# Fitting a minibinder to a Spo0A homolog

The surface we are covering is a patchwork of helices and loops, with leucines and prolines set among polar and charged side chains. It belongs to a stage 0 sporulation protein A homolog from unclassified Lachnospiraceae, possibly a single domain of it.

Here is the target: MREKKDSRYSVLIVSSSEQFNMLTKKVLPDRRFDVIEVRKSASSARRELLVREYDLIIINAPLQEGLGTDFVMDIIEKHSAGVIFAVPNELFSDANDHLIEYGVLTIAKPLKLSEMERMIKLVIAMNDRLRQAQKKLKTLTEKMDELKVVSRAKIMLVERGMSEKEAHEYIIREAMNQGLTKRQVAEDIIDD

And here is our starting minibinder, 64 residues long: MKRRLTREEFDELMRVYNRALRRAAEAGIDPSEDENQEYIREVLYRYMDPEEKRFYRRIEKYLP

The predicted pose of the binder on its target:
Amino acid sequence: MREKKDSRYSVLIVSSSEQFNMLTKKVLPDRRFDVIEVRKSASSARRELLVREYDLIIINAPLQEGLGTDFVMDIIEKHSAGVIFAVPNELFSDANDHLIEYGVLTIAKPLKLSEMERMIKLVIAMNDRLRQAQKKLKTLTEKMDELKVVSRAKIMLVERGMSEKEAHEYIIREAMNQGLTKRQVAEDIIDD
Amino acid sequence: MKRRLTREEFDELMRVYNRALRRAAEAGIDPSEDENQEYIREVLYRYMDPEEKRFYRRIEKYLP
């Protein structure tokens, strides 16, 4: 069982339609979303985005303020959230043609729940992959920093009379003997 | 096979739509209500001013 691998996401639904909100919530996987917020207008959604980041933003266009394309573009420019842009069928092709290059997932209304569910699952999968890539990058960055610190300590040991091989083995041995990381041993050497 | 709108035409269309939606809302037609969306292009056209209608007529042949 890999319960620690099931990342939980946040979604902001921007819609004044109770029916749209009910149908959208119906296809959100309960295990994958722990924050579900609804705002009825672009103005209130913009205010919410000042105080909380979201993984997914679902927009039911038109909004009170207009069609919503300017709001979508603001989100893409300022935030990393996935965007699902639901538009009336007559407006779908033009919106999709011009917004897909920015990574916007456009869906035609009236909603087909299977299509909305598929798009939500896609956003979840993409976010899972993004989080894994970020975790790998963080790990690699930490390893590179460790190598820099250890290399500096080795140079100092060599200046004190060790061979490079001896300095390398000394740091490994001291980490093992002291129950420390190689980084910690190297830091102690540098500080000395 | 018909061409697609240019980016500039799309941006102008969105501005025209936004102004039309604002006028519709001022006239009591809430664009966010589902019943007002079934024939949304017709509603939008009704609330365009004359210059906006001229633009729309030029490009409407490229809309699905």

The structures are all models, so read every effect on binding as a prediction. Each step mutates the template, meaning the best binder so far.

## The helices and their connecting loop

Step 1 is Met14Arg/Tyr39Ala, and predicted binding is reduced. In the binder's first helix, Met14 rests on target Leu67 and Thr69. Arginine leaves Leu67 and hydrogen-bonds to target His98, while binder Phe10 loses its contact with that histidine, perhaps displaced. Tyr39, in the second helix, only grazes target Glu90, and alanine loses even that. We keep the template.

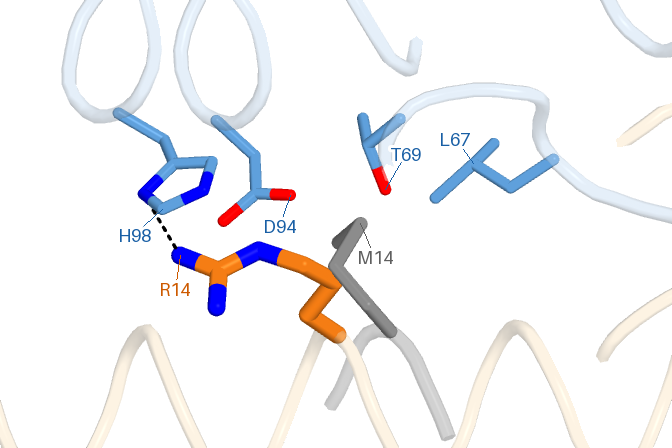
Met14Arg near target Leu67, Thr69 and His98, with the old side chain gray, the new one orange and target residues blue. Dashes in these pictures mark polar contacts in a single prediction; the discussion ignores those that don't recur across predictions.

Step 2, Arg4Asn/Gln37Glu, ranks far worse, with no reliable pose. The template's Arg4, near its N-terminus, lies against target Asp97. Its Gln37, in the second helix, touches target Pro62 and Pro88 and hydrogen-bonds to Lys109. Both mutations make the binder more negative, which may suit this acid-rich surface poorly.

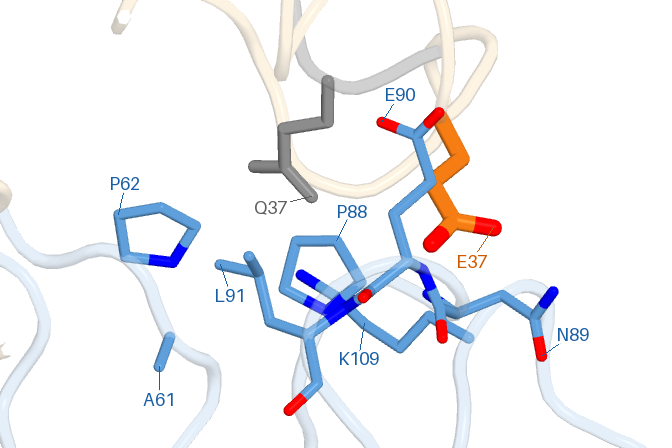
Gln37Glu overlaid on the template's pose, near target Pro62, Pro88 and Lys109.

In step 3, Pro31Leu/Glu33Leu is predicted to boost binding greatly and becomes the template. Both sit in the loop between the first two helices. Leu31 touches target Pro62 less than the proline does, and neither residue at 33 makes steady contact. Their neighbor Ser32, however, now settles against target Leu63 and Gln64, so the benefit may come from reshaping the loop.

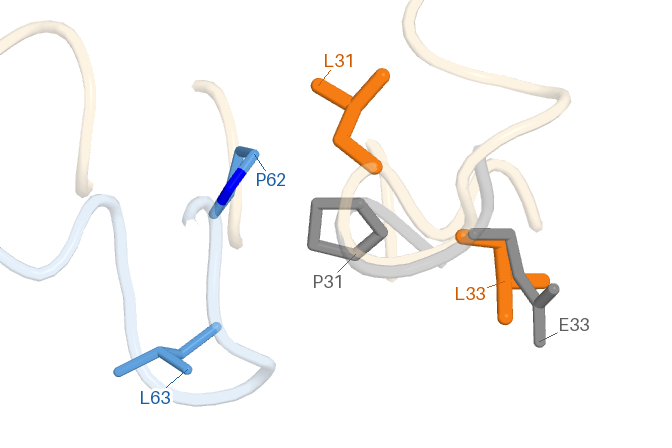
Pro31Leu/Glu33Leu beside target Pro62 and Leu63.

Step 4 brings Gln37Ser/Glu60Ala, which ranks worse and is set aside. Serine keeps target Pro88 and hydrogen-bonds to the backbone of Asn89 and Lys109, but gives up Pro62. Binder Ile40 also loses Pro62, along with a backbone bond to target Glu90. Position 60, in the third helix, has no steady contact either way.

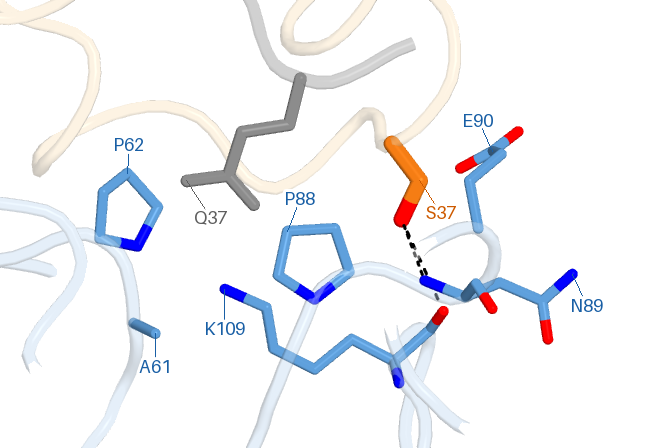
Gln37Ser near target Pro62, Pro88, Asn89 and Lys109.

With Met14Ala/Asp34Ser in step 5, predicted binding is improved, and we carry both forward. Alanine only brushes target Leu67 and Thr69, and the loop serine drops the aspartate's hydrogen bond to target Ser17. Meanwhile, binder Arg4 gains a salt bridge to target Asp97, and binder Leu5 a backbone bond to target Asp94. Smaller side chains may let the binder reseat itself.

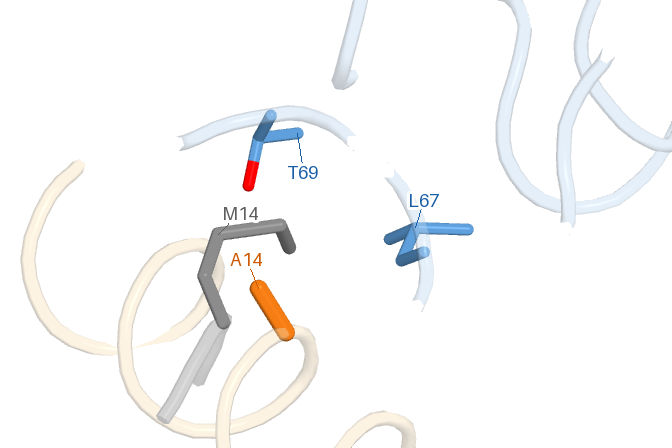
Met14Ala facing target Leu67 and Thr69.

## The face of the first helix

Step 6, Phe10Arg/Leu21Met, is predicted to diminish binding sharply and yields no trustworthy pose. The template's Phe10 nestles among target Thr69, Asp94, Ala95 and His98, while its Leu21 covers target Pro62 and Gly66. Trading a snug aromatic ring for a flexible, charged chain is the likelier cause, though the mutations come together.

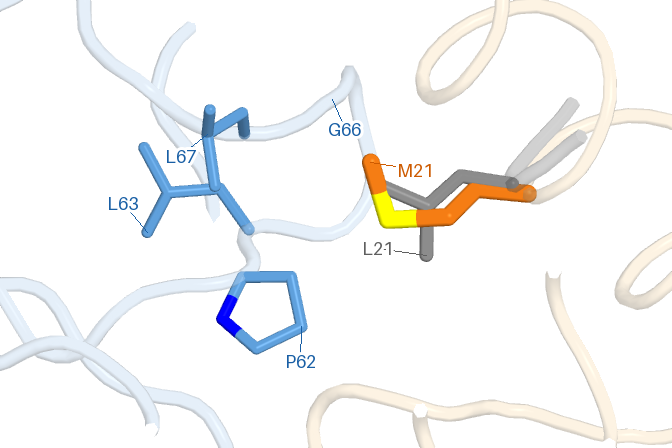
Leu21Met near target Pro62, Gly66 and Leu67.

Step 7 tries Asn18Asp/Glu60Ala, and predicted binding is essentially unchanged, so the template stays. Aspartate preserves the asparagine's hydrogen bond to the backbone of target Leu67, but puts a negative charge near target Asp70. Binder position 60 again makes no steady contact.

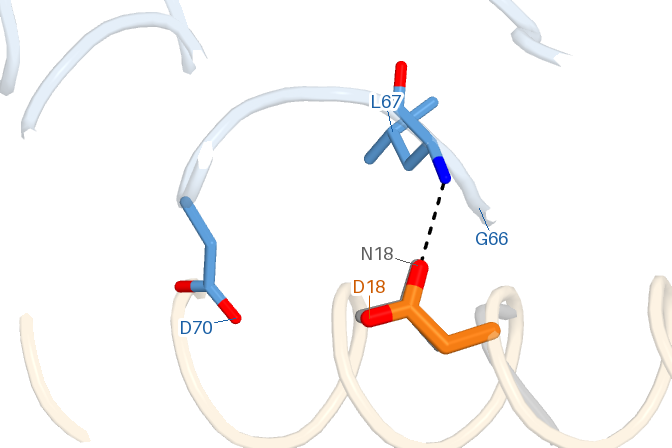
Asn18Asp beside target Leu67 and Asp70.

## Charged contacts and the N-terminus

Step 8 is Glu35Ala/Arg41Ser, which ranks far worse and has no dependable pose. The template's Glu35, in the connecting loop, hydrogen-bonds to target Ser17 and Asn60 and forms a salt bridge with Lys109. Its Arg41, in the second helix, pairs with target Glu90. Short, neutral replacements can sustain neither salt bridge.

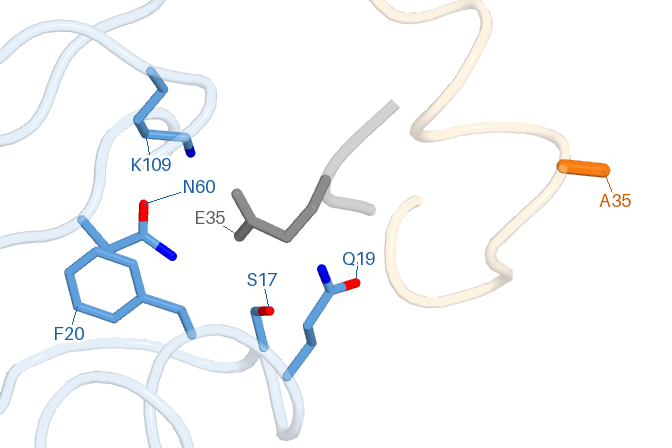
Glu35Ala overlaid on the template's pose, near target Ser17, Asn60 and Lys109.

For Arg4Lys/Glu35Ala, step 9, predicted binding is greatly reduced. Lysine keeps the salt bridge to target Asp97, though it loses the arginine's hold on Ser93. Ala35 merely grazes target Gln19, and the glutamate's whole polar network is gone. Two steps now point toward Glu35, although neither isolates it.

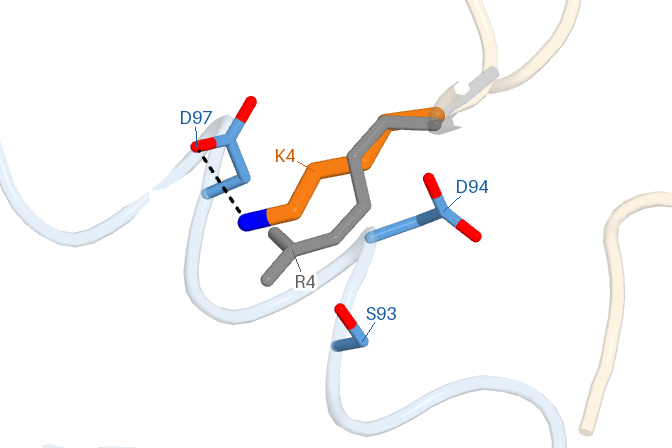
Arg4Lys near target Ser93, Asp94 and Asp97.

Step 10 combines Arg4Tyr/Asn18Ile/Ser32Asn/Gln37Trp and ranks far worse, without a credible pose. Tyrosine cannot form a salt bridge with target Asp97, and isoleucine's side chain cannot hydrogen-bond to Leu67. The other two add bulk where the template's Ser32 bonds to target Ser16 and its Gln37 now leans on target Lys109 and Pro110. Any could contribute.

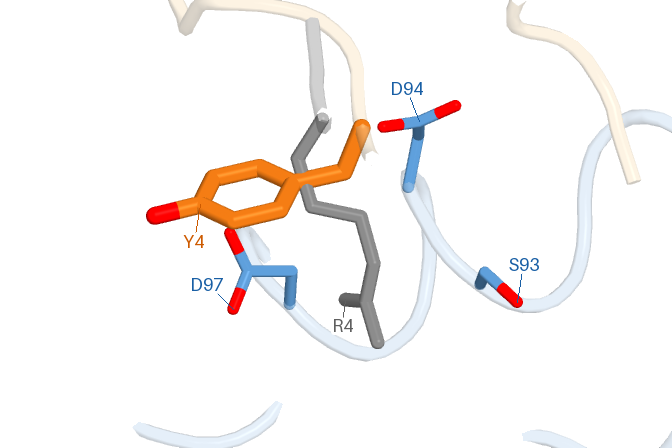
Arg4Tyr overlaid on the template's pose, near target Ser93, Asp94 and Asp97.

Step 11, Leu5Glu/Phe10Leu/Leu31Tyr/Leu33Asp, is predicted to diminish binding severely, and the pose is unresolved. The template's Leu5 lies on target Asp94, where a glutamate could be repelled. Leucine at 10 offers target His98 no aromatic ring. Both loop leucines go too: Leu31, which skims target Pro62, and Leu33, which now rests on target Ser16.

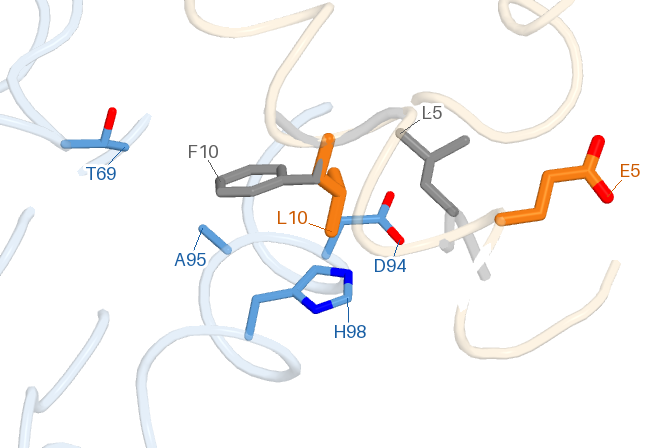
Phe10Leu and Leu5Glu overlaid on the template's pose, near target Thr69, Asp94, Ala95 and His98.

## The connecting loop and the chain ends

Step 12 makes Ser32Ile/Leu33Arg. Predicted binding is much reduced, and no convincing pose emerges. The template's small Ser32 fits against target Leu63 and Gln64 while hydrogen-bonding to Ser16. Isoleucine is bulkier and lacks the hydroxyl, and arginine puts a charge in place of the neighboring nonpolar contact.

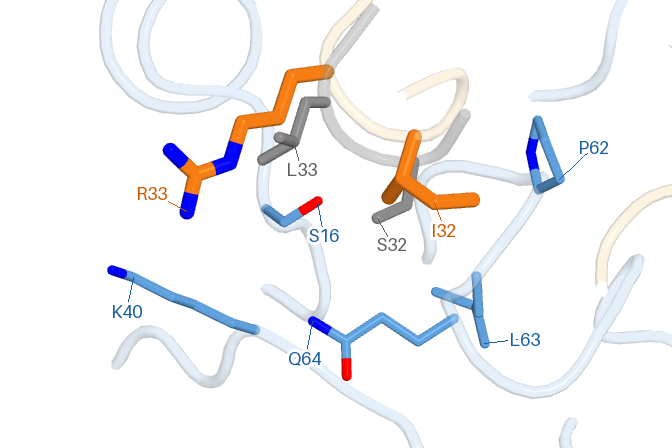
Ser32Ile/Leu33Arg near target Ser16, Leu63 and Gln64.

In step 13, Leu5Glu/Pro64Leu ranks far worse, also without a reliable pose. Glutamate again introduces an acid where the template meets target Asp94. At the binder's other end, Pro64 rests on target Glu90, and leucine may not reproduce that compact fit.

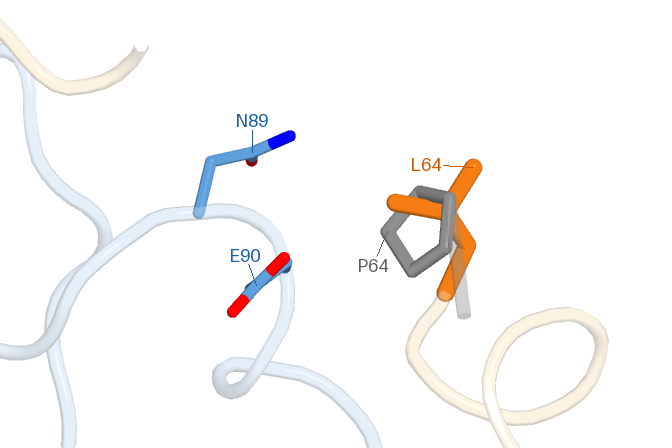
Pro64Leu overlaid on the template's pose, beside target Asn89 and Glu90.

Step 14 is Leu5Tyr/Arg7Leu/Tyr17Trp/Ser32Gln; predicted binding falls steeply, and the placement is uncertain. Positions 5 and 32 both grow, possibly crowding target Asp94 and Ser16. In the first helix, the template's Arg7 touches target His98, and its Tyr17 lies on target Leu67 and Leu91 while hydrogen-bonding to Glu90. Tryptophan lacks tyrosine's hydroxyl, but we cannot separate these effects.

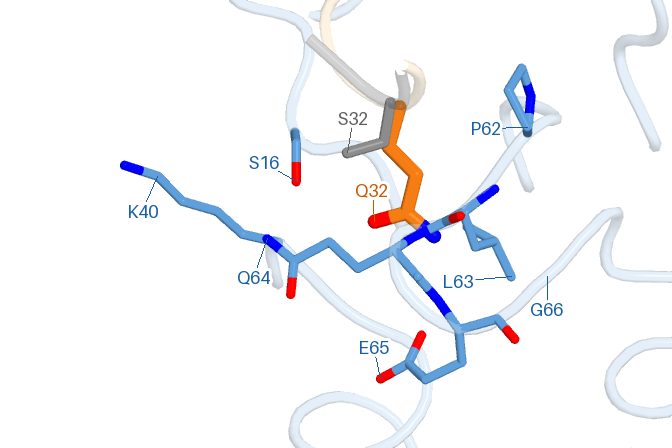
Ser32Gln overlaid on the template's pose, near target Ser16, Leu63 and Gln64.

Ser32Gln/Gln37Tyr, our step 15, ranks far worse and gives no dependable pose. Glutamine lengthens the side chain beside target Ser16, and tyrosine brings a ring to the site by target Lys109 and Pro110. Every larger residue tried at binder position 32 accompanies a large loss, suggesting limited room, though none is tested alone.

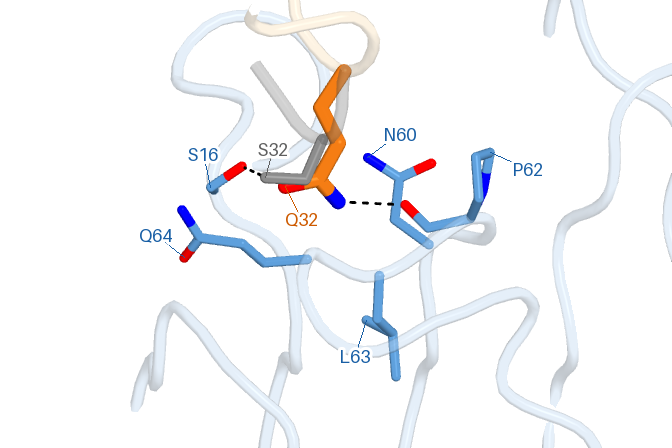
Ser32Gln near target Ser16, Pro62, Leu63 and Gln64.

With Leu5Val/Glu35Leu in step 16, predicted binding is heavily reduced, and the binder cannot be placed with confidence. Valine shortens the side chain lying on target Asp94. Leucine roughly matches glutamate's size but cannot replace its bonds to target Ser17, Asn60 and Lys109, so filling that space is probably not enough.

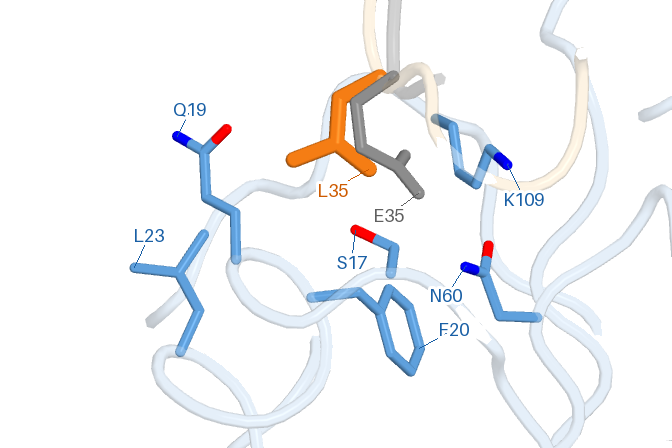
Glu35Leu near target Ser17, Asn60 and Lys109.

## Across the helices

Step 17, Arg7Lys/Leu21Ile/Gln37Ser/Glu52Asp, is predicted to boost binding and becomes the template. Ile21 keeps target Pro62 and Gly66 and adds Leu67. Ser37 exchanges the glutamine's packing on target Lys109 and Pro110 for contact with Pro88 and hydrogen bonds to the backbone of Asn89 and Lys109. Lys7 retreats from target His98, and position 52, in the third helix, still has no steady contact. Gln37Ser also appears in the worse-ranked step 4, so its value may depend on its surroundings.

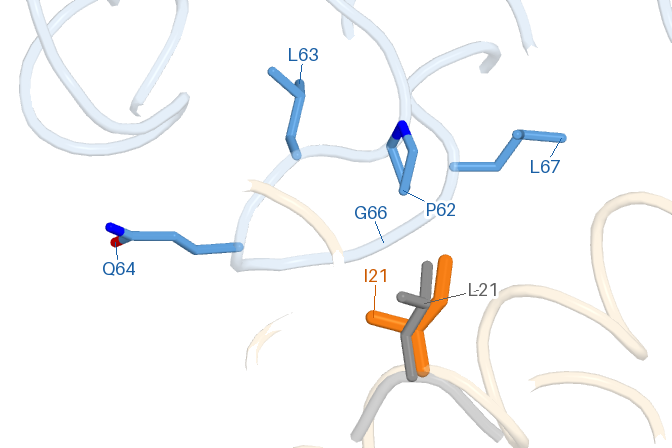
Leu21Ile near target Pro62, Gly66 and Leu67.

## What this target wants

The best design overall carries the mutations of steps 3, 5 and 17, and ranks far better than the start, with a confidently modeled interface: MKRRLTKEEFDELARVYNRAIRRAAEAGIDLSLSENSEYIREVLYRYMDPEDKRFYRRIEKYLP

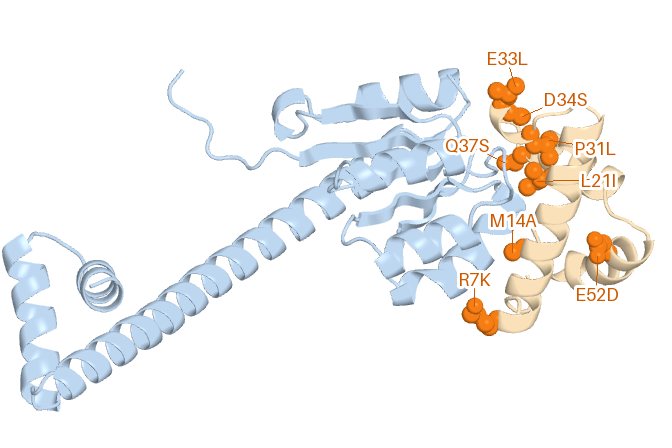
The final complex, with the target pale blue, the binder pale orange and side chains that differ from the start as orange spheres.

Since mutations always come in groups, individual preferences are inferences. Along the binder's first helix, the predictions favor aromatic Phe10 against target Ala95 and His98, a small residue at 14, and branched, nonpolar Ile21 over target Pro62 and Leu67. They also favor hydrogen-bonding side chains at 17 and 18, facing target Glu90 and the Leu67 backbone.

In the connecting loop, they favor leucines at 31 and 33 around a small Ser32, and an acidic Glu35 reaching target Ser17, Asn60 and Lys109. Nearby, binder Ser37 can bond to the target's backbone. The target's acids are best met by Arg4 at Asp97, Arg41 at Glu90, and Leu5 at Asp94, with Leu5's backbone bonding to Asp94 and His98.

The predictions argue against enlarging binder position 32, putting a ring at 37, placing an acid at 5, replacing Phe10, or removing the charge of Glu35.